The surface that the binder covered lay along an exposed β-strand of the target, a 4-oxalocrotonate tautomerase family protein from Burkholderiales, and across the neighbouring helix. The binder laid its own strand and helix against them. All the structures and effects on binding here came from a predictive model, with none measured in a laboratory.

The target sequence: MPLLRLACAKHPTPEQRKRLIQRLTSTIVEELGVPVSSVNVLIEEVPPSHWGVGGVGLDEIFSAHDRPARNHTS

The starting binder: SDDDGDPLTVDLDKPINGKLSKDSGIAGVTMKQKDDKIIVDIQVPGSATKLFKIELTVDSVNNKDLSKKLKRLGIRIAKQVAKEFGADDLINQ

Backbone model:
């Protein structure tokens, strides 16, 4: 029984979520030849502060990455 | 196959660990495959900052072609997620 878990730090709209479930399910059925009813797609919307990379939350990483300083001339 | 013709281009390289994201022209996609599991990370182009993590678990099918199918499946899933979020920049960078 295929189970796809999609953790999203960029959150889908309801329309995007509906399309993701439909299209990801179809893709799994196509490639694996499994019954459509056996495919599970679980979308997990994750606040960036709940997702740590290297001990730092994505909310802090996004803020640091968005520094406009030094790069605009070189 | 969703061959849409829009600029969501992904070179289909081997989806074995992080080499795929570097050789494929998809910025920030890494893929690992273990037996019945594929893990795909989609990151901001040019950064290790993650936007999506995909874990696909498939019941054990004793089939040597399964490894190739899982590789292709991982690539297709990554493309669909990137396209859905308007992430042409994530893919084309």
């Amino acid at each position: 029984m295929p189970l796809l878990r999609l953790a999203c730090a960029k959150h889908p709209t309801p329309e995007q979520r509906k399309r993701l479930i439909q299209r990801l399910t179809s893709t799994i059925v196509e490639e694996l030849g499994v019954p459509v009813s056996s495919v599970n797609v679980l979308i997990e919307e994750v606040p960036p502060s709940h997702w740590g990379v290297g001990g730092v939350g994505l909310d802090e990483i996004f803020s640091a990455h968005d520094r406009p300083a030094r790069n605009h001339t070189s | 196959s969703d061959d849409d013709g829009d600029p969501l281009t992904v070179d289909l390289d081997k989806p074995i660990n992080g080499k795929l994201s570097k050789d494929s022209g998809i910025a920030g996609v890494t893929m690992k495959q273990k037996d019945d599991k594929i893990i795909v990370d989609i990151q901001v182009p040019g950064s290790a900052t993650k936007l999506f993590k995909i874990e696909l678990t498939v019941d054990s099918v004793n089939n040597k072609d399964l490894s190739k199918k899982l590789k292709r499946l991982g690539i297709r899933i990554a493309k669909q997620v990137a396209k859905e979020f308007g992430a042409d920049d994530l893919i084309n960078q």

Each design was made from the best binder so far, called the reference, and compared with it. Initially that was the starting binder.

We began with proline in place of Glu55, a binder strand residue that shared a backbone hydrogen bond with the target's Arg5. Predicted affinity decreased sharply. Proline kept that bond and rested against Arg5, but further along, the binder's Leu51 lost its backbone bond to the target's Ala9. The rigid ring, lacking an amide hydrogen, probably disturbed the strand pairing.

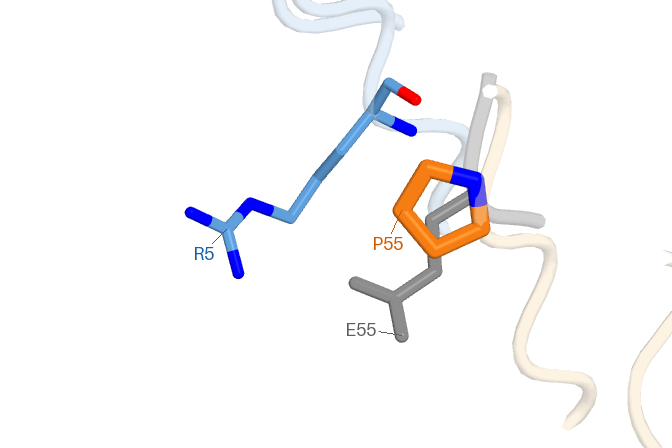
Proline in place of Glu55 beside target Arg5, with the old side chain gray, the new one orange and target residues blue. Only one of the repeated predictions is pictured each time, with dashes for its possible hydrogen bonds; a bond that most other predictions lack is treated as absent in the text.

On the binder's helix came arginine in place of Leu73, which had nestled among the target's Thr27, Ile28, Glu31 and Leu32. This design was predicted to bind far more weakly. Arginine formed a salt bridge and a hydrogen bond with Glu31 but left the others, apparently a poor trade for filling a hydrophobic patch.

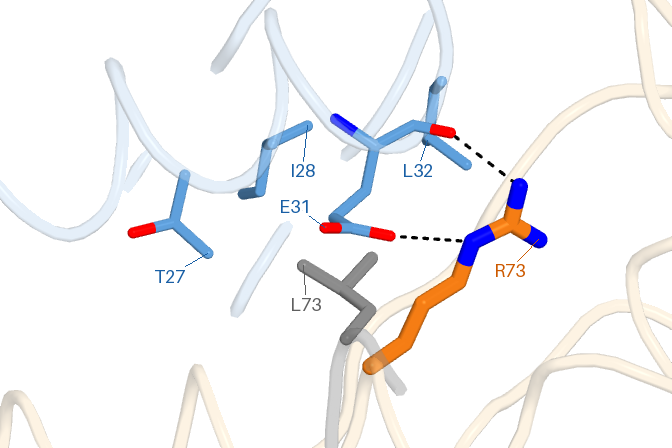
Arginine in place of Leu73, with target Thr27, Ile28, Glu31 and Leu32.

Next was methionine in place of Lys53, whose backbone bonded to the target's Ala7 while its side chain lay on the target's Trp51. Predicted affinity was essentially unchanged. Methionine preserved both contacts, suggesting that a long carbon chain served without the charge.

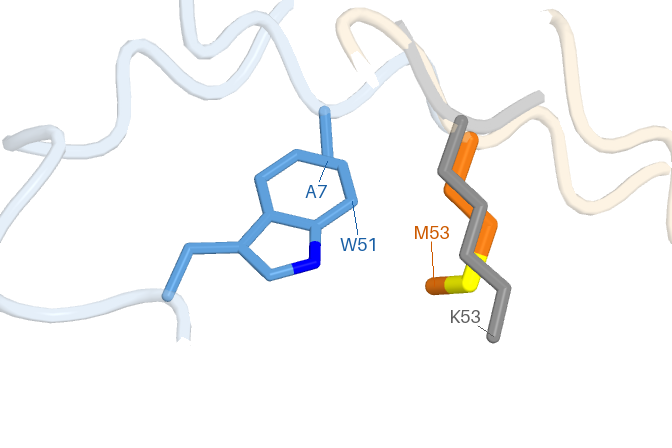
Methionine in place of Lys53, with target Ala7 and Trp51.

One step along the strand was tyrosine in place of Ile54, which had touched the target's Leu4 and Leu6. The model predicted weaker binding. Tyrosine reached both leucines, but the binder's Phe52 lost the target's Leu6 and its Val58 lost the target's Leu32, as though the ring crowded the interface.

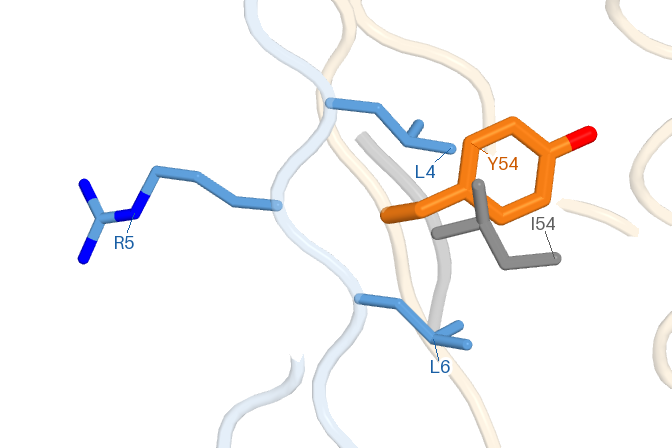
Tyrosine in place of Ile54, with target Leu4, Arg5 and Leu6.

Another design combined glycine in place of Thr57, tyrosine in place of Lys69 and glutamine in place of Phe85. On the target, Thr57 had paired with Leu3's backbone, Lys69 had grazed Glu31 and Leu32, and Phe85 had covered Lys10, His11, Pro12 and Leu20. Predicted affinity decreased steeply. Tyrosine settled on Leu32 and glutamine bonded to Lys10's backbone, but the pairing with Leu3 vanished. Flexible glycine may have frayed the strand, though its effect was not isolated.

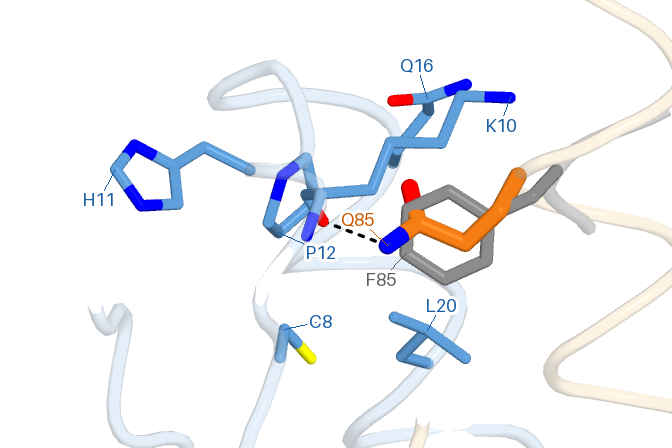
Glutamine in place of Phe85, with target Lys10, His11, Pro12 and Leu20.

Then came tyrosine in place of Thr49, glutamate in place of Ile54 and asparagine in place of Arg72. Thr49 had touched the target's Ile61 and Phe62, Ile54 its strand leucines, and Arg72 had formed a salt bridge with its Glu31. The result was predicted to bind much more weakly. Tyrosine kept only Ile61, and the other new residues hardly reached the target. A charge facing leucines was one plausible cause.

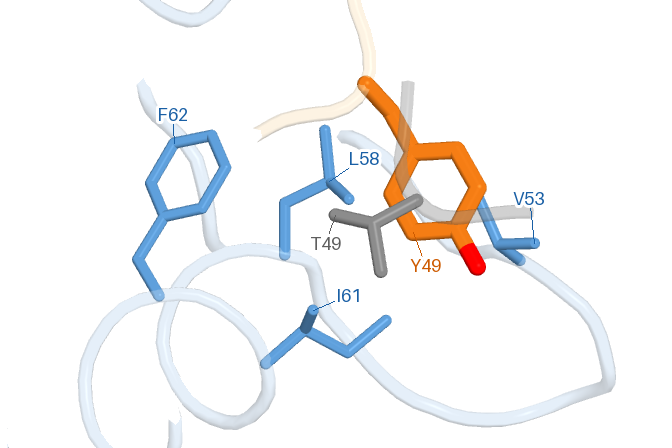
Tyrosine in place of Thr49, with target Leu58, Ile61 and Phe62.

The following design carried tyrosine in place of Leu56, asparagine in place of Lys69 and lysine in place of Arg72. Leu56 had rested on the target's Leu4, while the other two lay by its Glu31. Predicted affinity decreased. Tyrosine still met Leu4, asparagine brushed Glu31 and lysine kept the salt bridge, so the contacts offered no clear explanation.

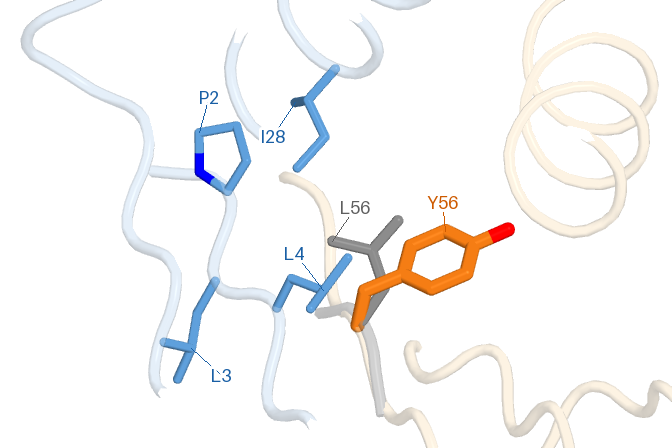
Tyrosine in place of Leu56, with target Leu4 and Ile28.

Valine in place of Leu56 came with glutamate in place of Arg72 and methionine in place of Val81. The old residues had contacted the target's Leu4, Glu31 and Leu6, respectively. The prediction showed about the same affinity. Both hydrophobic contacts survived, while glutamate brought a like charge near Glu31. That salt bridge seemed dispensable, at least in this combination.

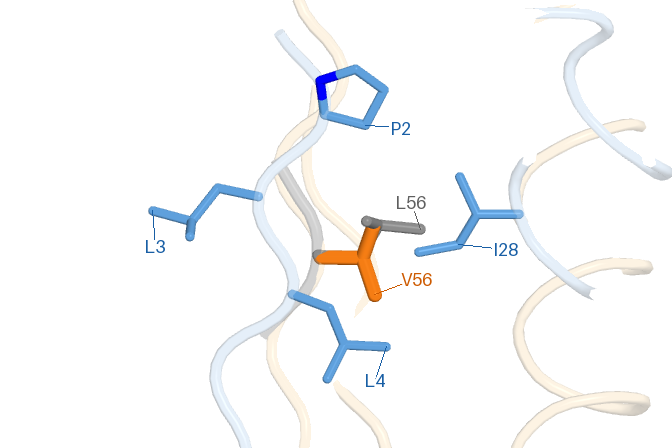
Valine in place of Leu56, with target Leu4 and Ile28.

The binder's helix then received proline in place of Leu73, histidine in place of Ile77 and proline in place of Glu84. Leu73 had filled its hydrophobic patch, Ile77 had touched the target's Leu4 and Leu24, and Glu84 had formed salt bridges with its Arg19 and Arg23. Binding was predicted to be far weaker. The model could not place this binder reliably, perhaps because the prolines broke the helix.

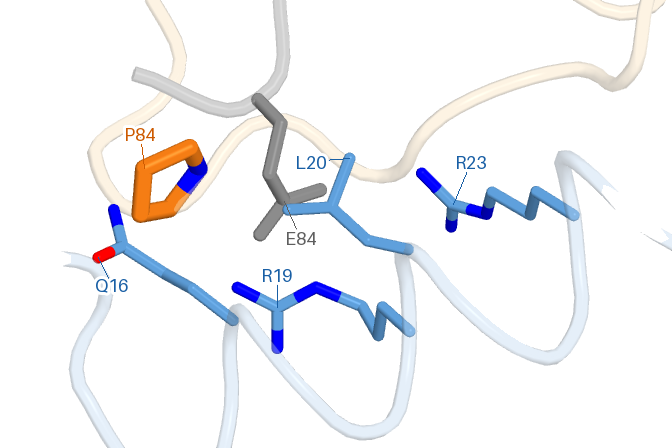
Proline in place of Glu84, laid onto the earlier design's pose, with target Gln16, Arg19, Leu20 and Arg23.

A single edit put serine in place of Phe85, the ring lying against the target's Lys10 to Pro12 loop and Leu20. Predicted affinity held roughly steady. Residue 85 now made a backbone hydrogen bond with Lys10, and the binder's Ala87 also touched that lysine. These contacts may have compensated for the missing ring.

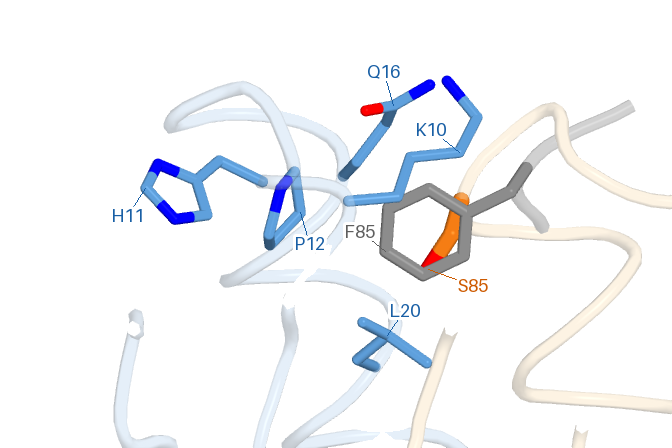
Serine in place of Phe85, with target Lys10, His11, Pro12 and Leu20.

Threonine in place of Ile54 was joined by leucine in place of Arg72 and arginine in place of Glu84. The originals had met the target's strand leucines, its Glu31, and its Arg19 and Arg23, respectively. There was a large decrease in predicted affinity, and no dependable arrangement of the complex emerged. Arginine facing arginines could have contributed, as could a polar group among leucines.

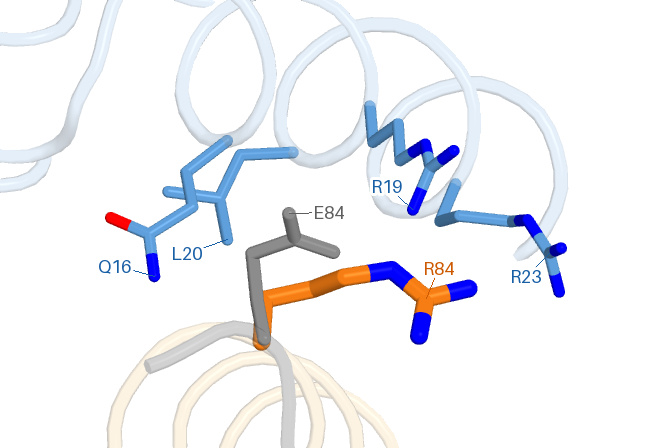
Arginine in place of Glu84, with target Gln16, Arg19, Leu20 and Arg23.

Next came alanine in place of Ser21, arginine in place of Leu51 and glutamate in place of Asp59. Ser21 had no steady target contact, Leu51 had bonded to the target's Ala9 backbone and touched its Phe62, and Asp59 had bonded to its Met1. This design was predicted to bind more tightly and became the reference, carrying all three edits forward. Alanine stayed clear, glutamate retained Met1, and arginine kept Ala9 while lying against the target's Trp51 and Leu58. The binder's Thr49 also gained a backbone bond to the target's Lys10. Arginine's reach may have helped, but no edit was tested alone.

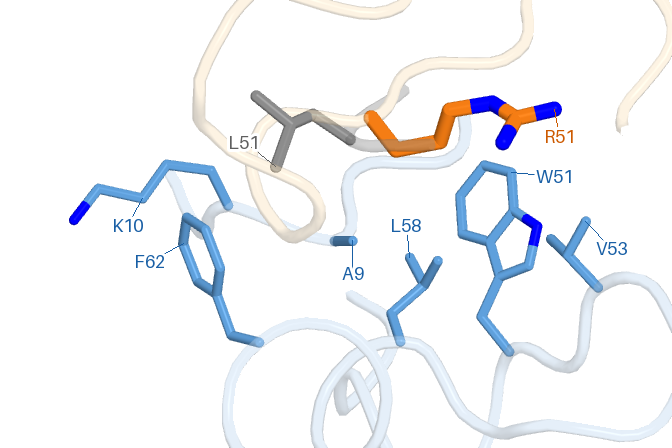
Arginine in place of Leu51, with target Ala9, Trp51, Leu58 and Phe62.

In a binder loop, leucine in place of Ile16 changed a residue with no lasting target contact. Predicted affinity scarcely moved. Leucine also stayed away, as suited a mild change outside the interface.

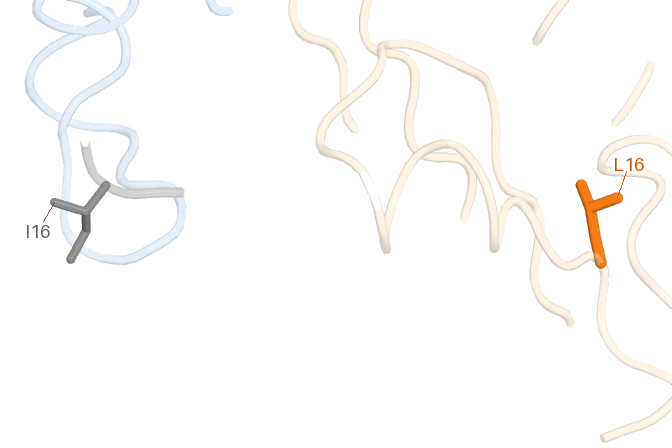
Leucine in place of Ile16, with the old binder laid onto the new pose and no target residue near enough to draw.

Methionine in place of Ile54 accompanied glutamine in place of Glu59 and phenylalanine in place of Leu73. These positions had held the target's strand leucines, Met1 and helical patch, respectively. The design was predicted to bind much more weakly. Methionine kept both leucines, but glutamine lost the Met1 bond, phenylalanine missed Leu32, and the binder's Ile77 left the target's Leu4. Shape, as well as hydrophobicity, appeared to matter, though the cause was not separable.

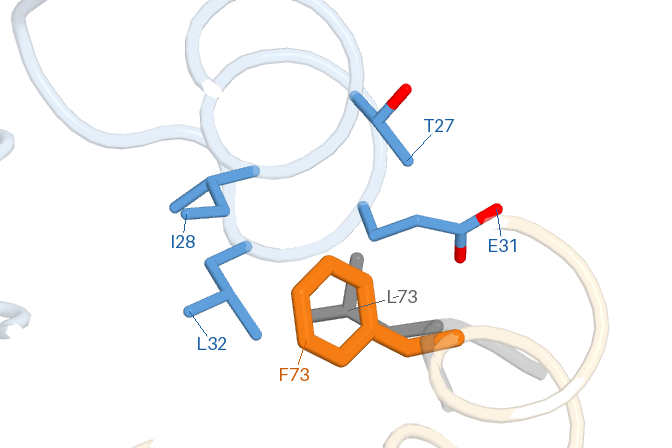
Phenylalanine in place of Leu73, with target Thr27, Ile28, Glu31 and Leu32.

Then came asparagine in place of Phe52, whose ring had lain against the target's Leu6, Cys8 and Lys10. Predicted affinity decreased greatly. Asparagine touched Cys8 and bonded to Lys10's backbone, but lost Leu6, and the binder shifted. A large nonpolar group had probably anchored this end of the strand.

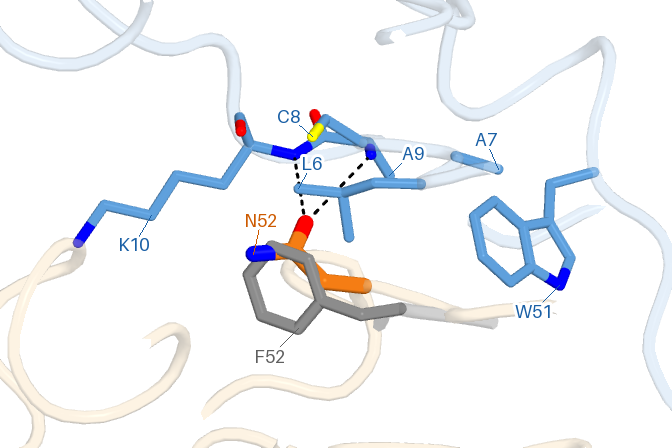
Asparagine in place of Phe52, with target Leu6, Cys8 and Lys10.

Another design brought alanine in place of Gly46, leucine in place of Arg51 and leucine in place of Phe52. Gly46 had no steady contact, Arg51 had engaged the target's Ala9, Trp51 and Leu58, and Phe52 its Leu6, Cys8 and Lys10. Far weaker binding was predicted. Alanine stayed clear, residue 51 lost its Ala9 bond, and residue 52 no longer reached Lys10. Leucine may have been too small to replace the ring, although the other edits clouded that reading.

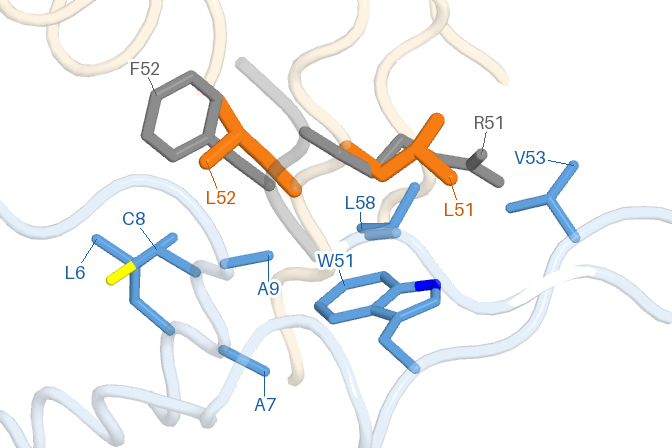
Leucine in place of Arg51 and of Phe52, with target Leu6, Cys8, Ala9 and Trp51.

Histidine in place of the binder's Leu20 came with isoleucine in place of Thr49 and lysine in place of Glu59. Leu20 had no steady contact, Thr49 had met the target's Lys10 and Pro48, and Glu59 its Met1. Predicted affinity remained about level. Histidine stayed away, isoleucine preserved threonine's contacts, and lysine let go of Met1, which therefore seemed a minor attachment.

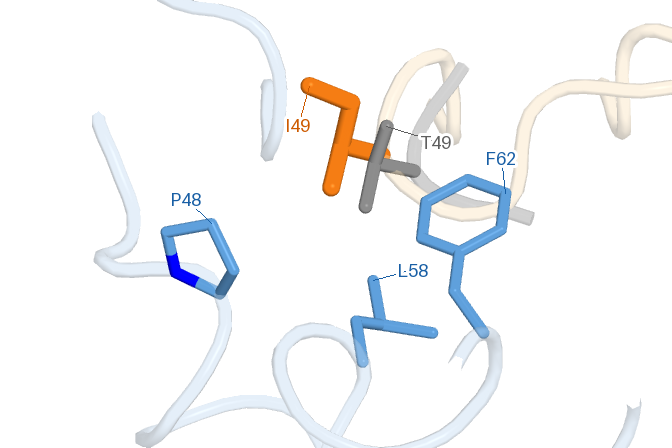
Isoleucine in place of Thr49, with target Pro48, Leu58 and Phe62.

Back on the strand was arginine in place of Glu55, the backbone partner of the target's Arg5. Predicted affinity increased, and this design became the reference. The backbone bond persisted and the binder's Val58 gained the target's Pro2, while its Ala48 and Thr49 lost contacts. Those changes did not clearly explain the gain, especially with one arginine now opposite another.

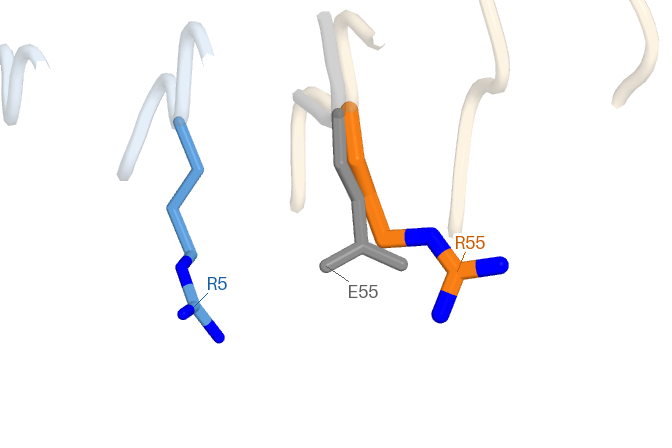
Arginine in place of Glu55, with target Arg5.

That design was the best overall. It carried Ala21, Arg51, Arg55 and Glu59, and was predicted to bind more tightly than the starting binder, with a confidently modelled interface.

Its sequence: SDDDGDPLTVDLDKPINGKLAKDSGIAGVTMKQKDDKIIVDIQVPGSATKRFKIRLTVESVNNKDLSKKLKRLGIRIAKQVAKEFGADDLINQ

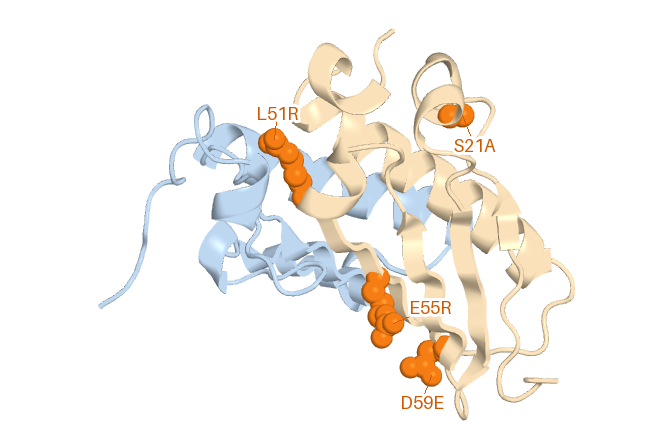
The whole final complex, with the target pale blue, the binder pale orange and side chains differing from the start as orange spheres.

For this target, the predictions favored an unbroken binder strand, with residues 51, 53, 55 and 57 pairing with the backbone of the target's Ala9, Ala7, Arg5 and Leu3. They favored a close nonpolar fit: phenylalanine at binder position 52, isoleucine at 54 and leucine at 73, supported by aliphatic residues at 56, 77 and 81. At the edges, the best design had arginines at 51 and 55, and set its Arg76 against the target's Glu30 and Glu31 and its Glu84 against the target's Arg19 and Arg23, though those salt bridges were never tested alone. Binder positions 53, 59, 72 and 85 looked more forgiving. The predictions argued against proline in the paired strand and probably the helix, polar or charged groups at 52 and 73, and a bulky ring at 54.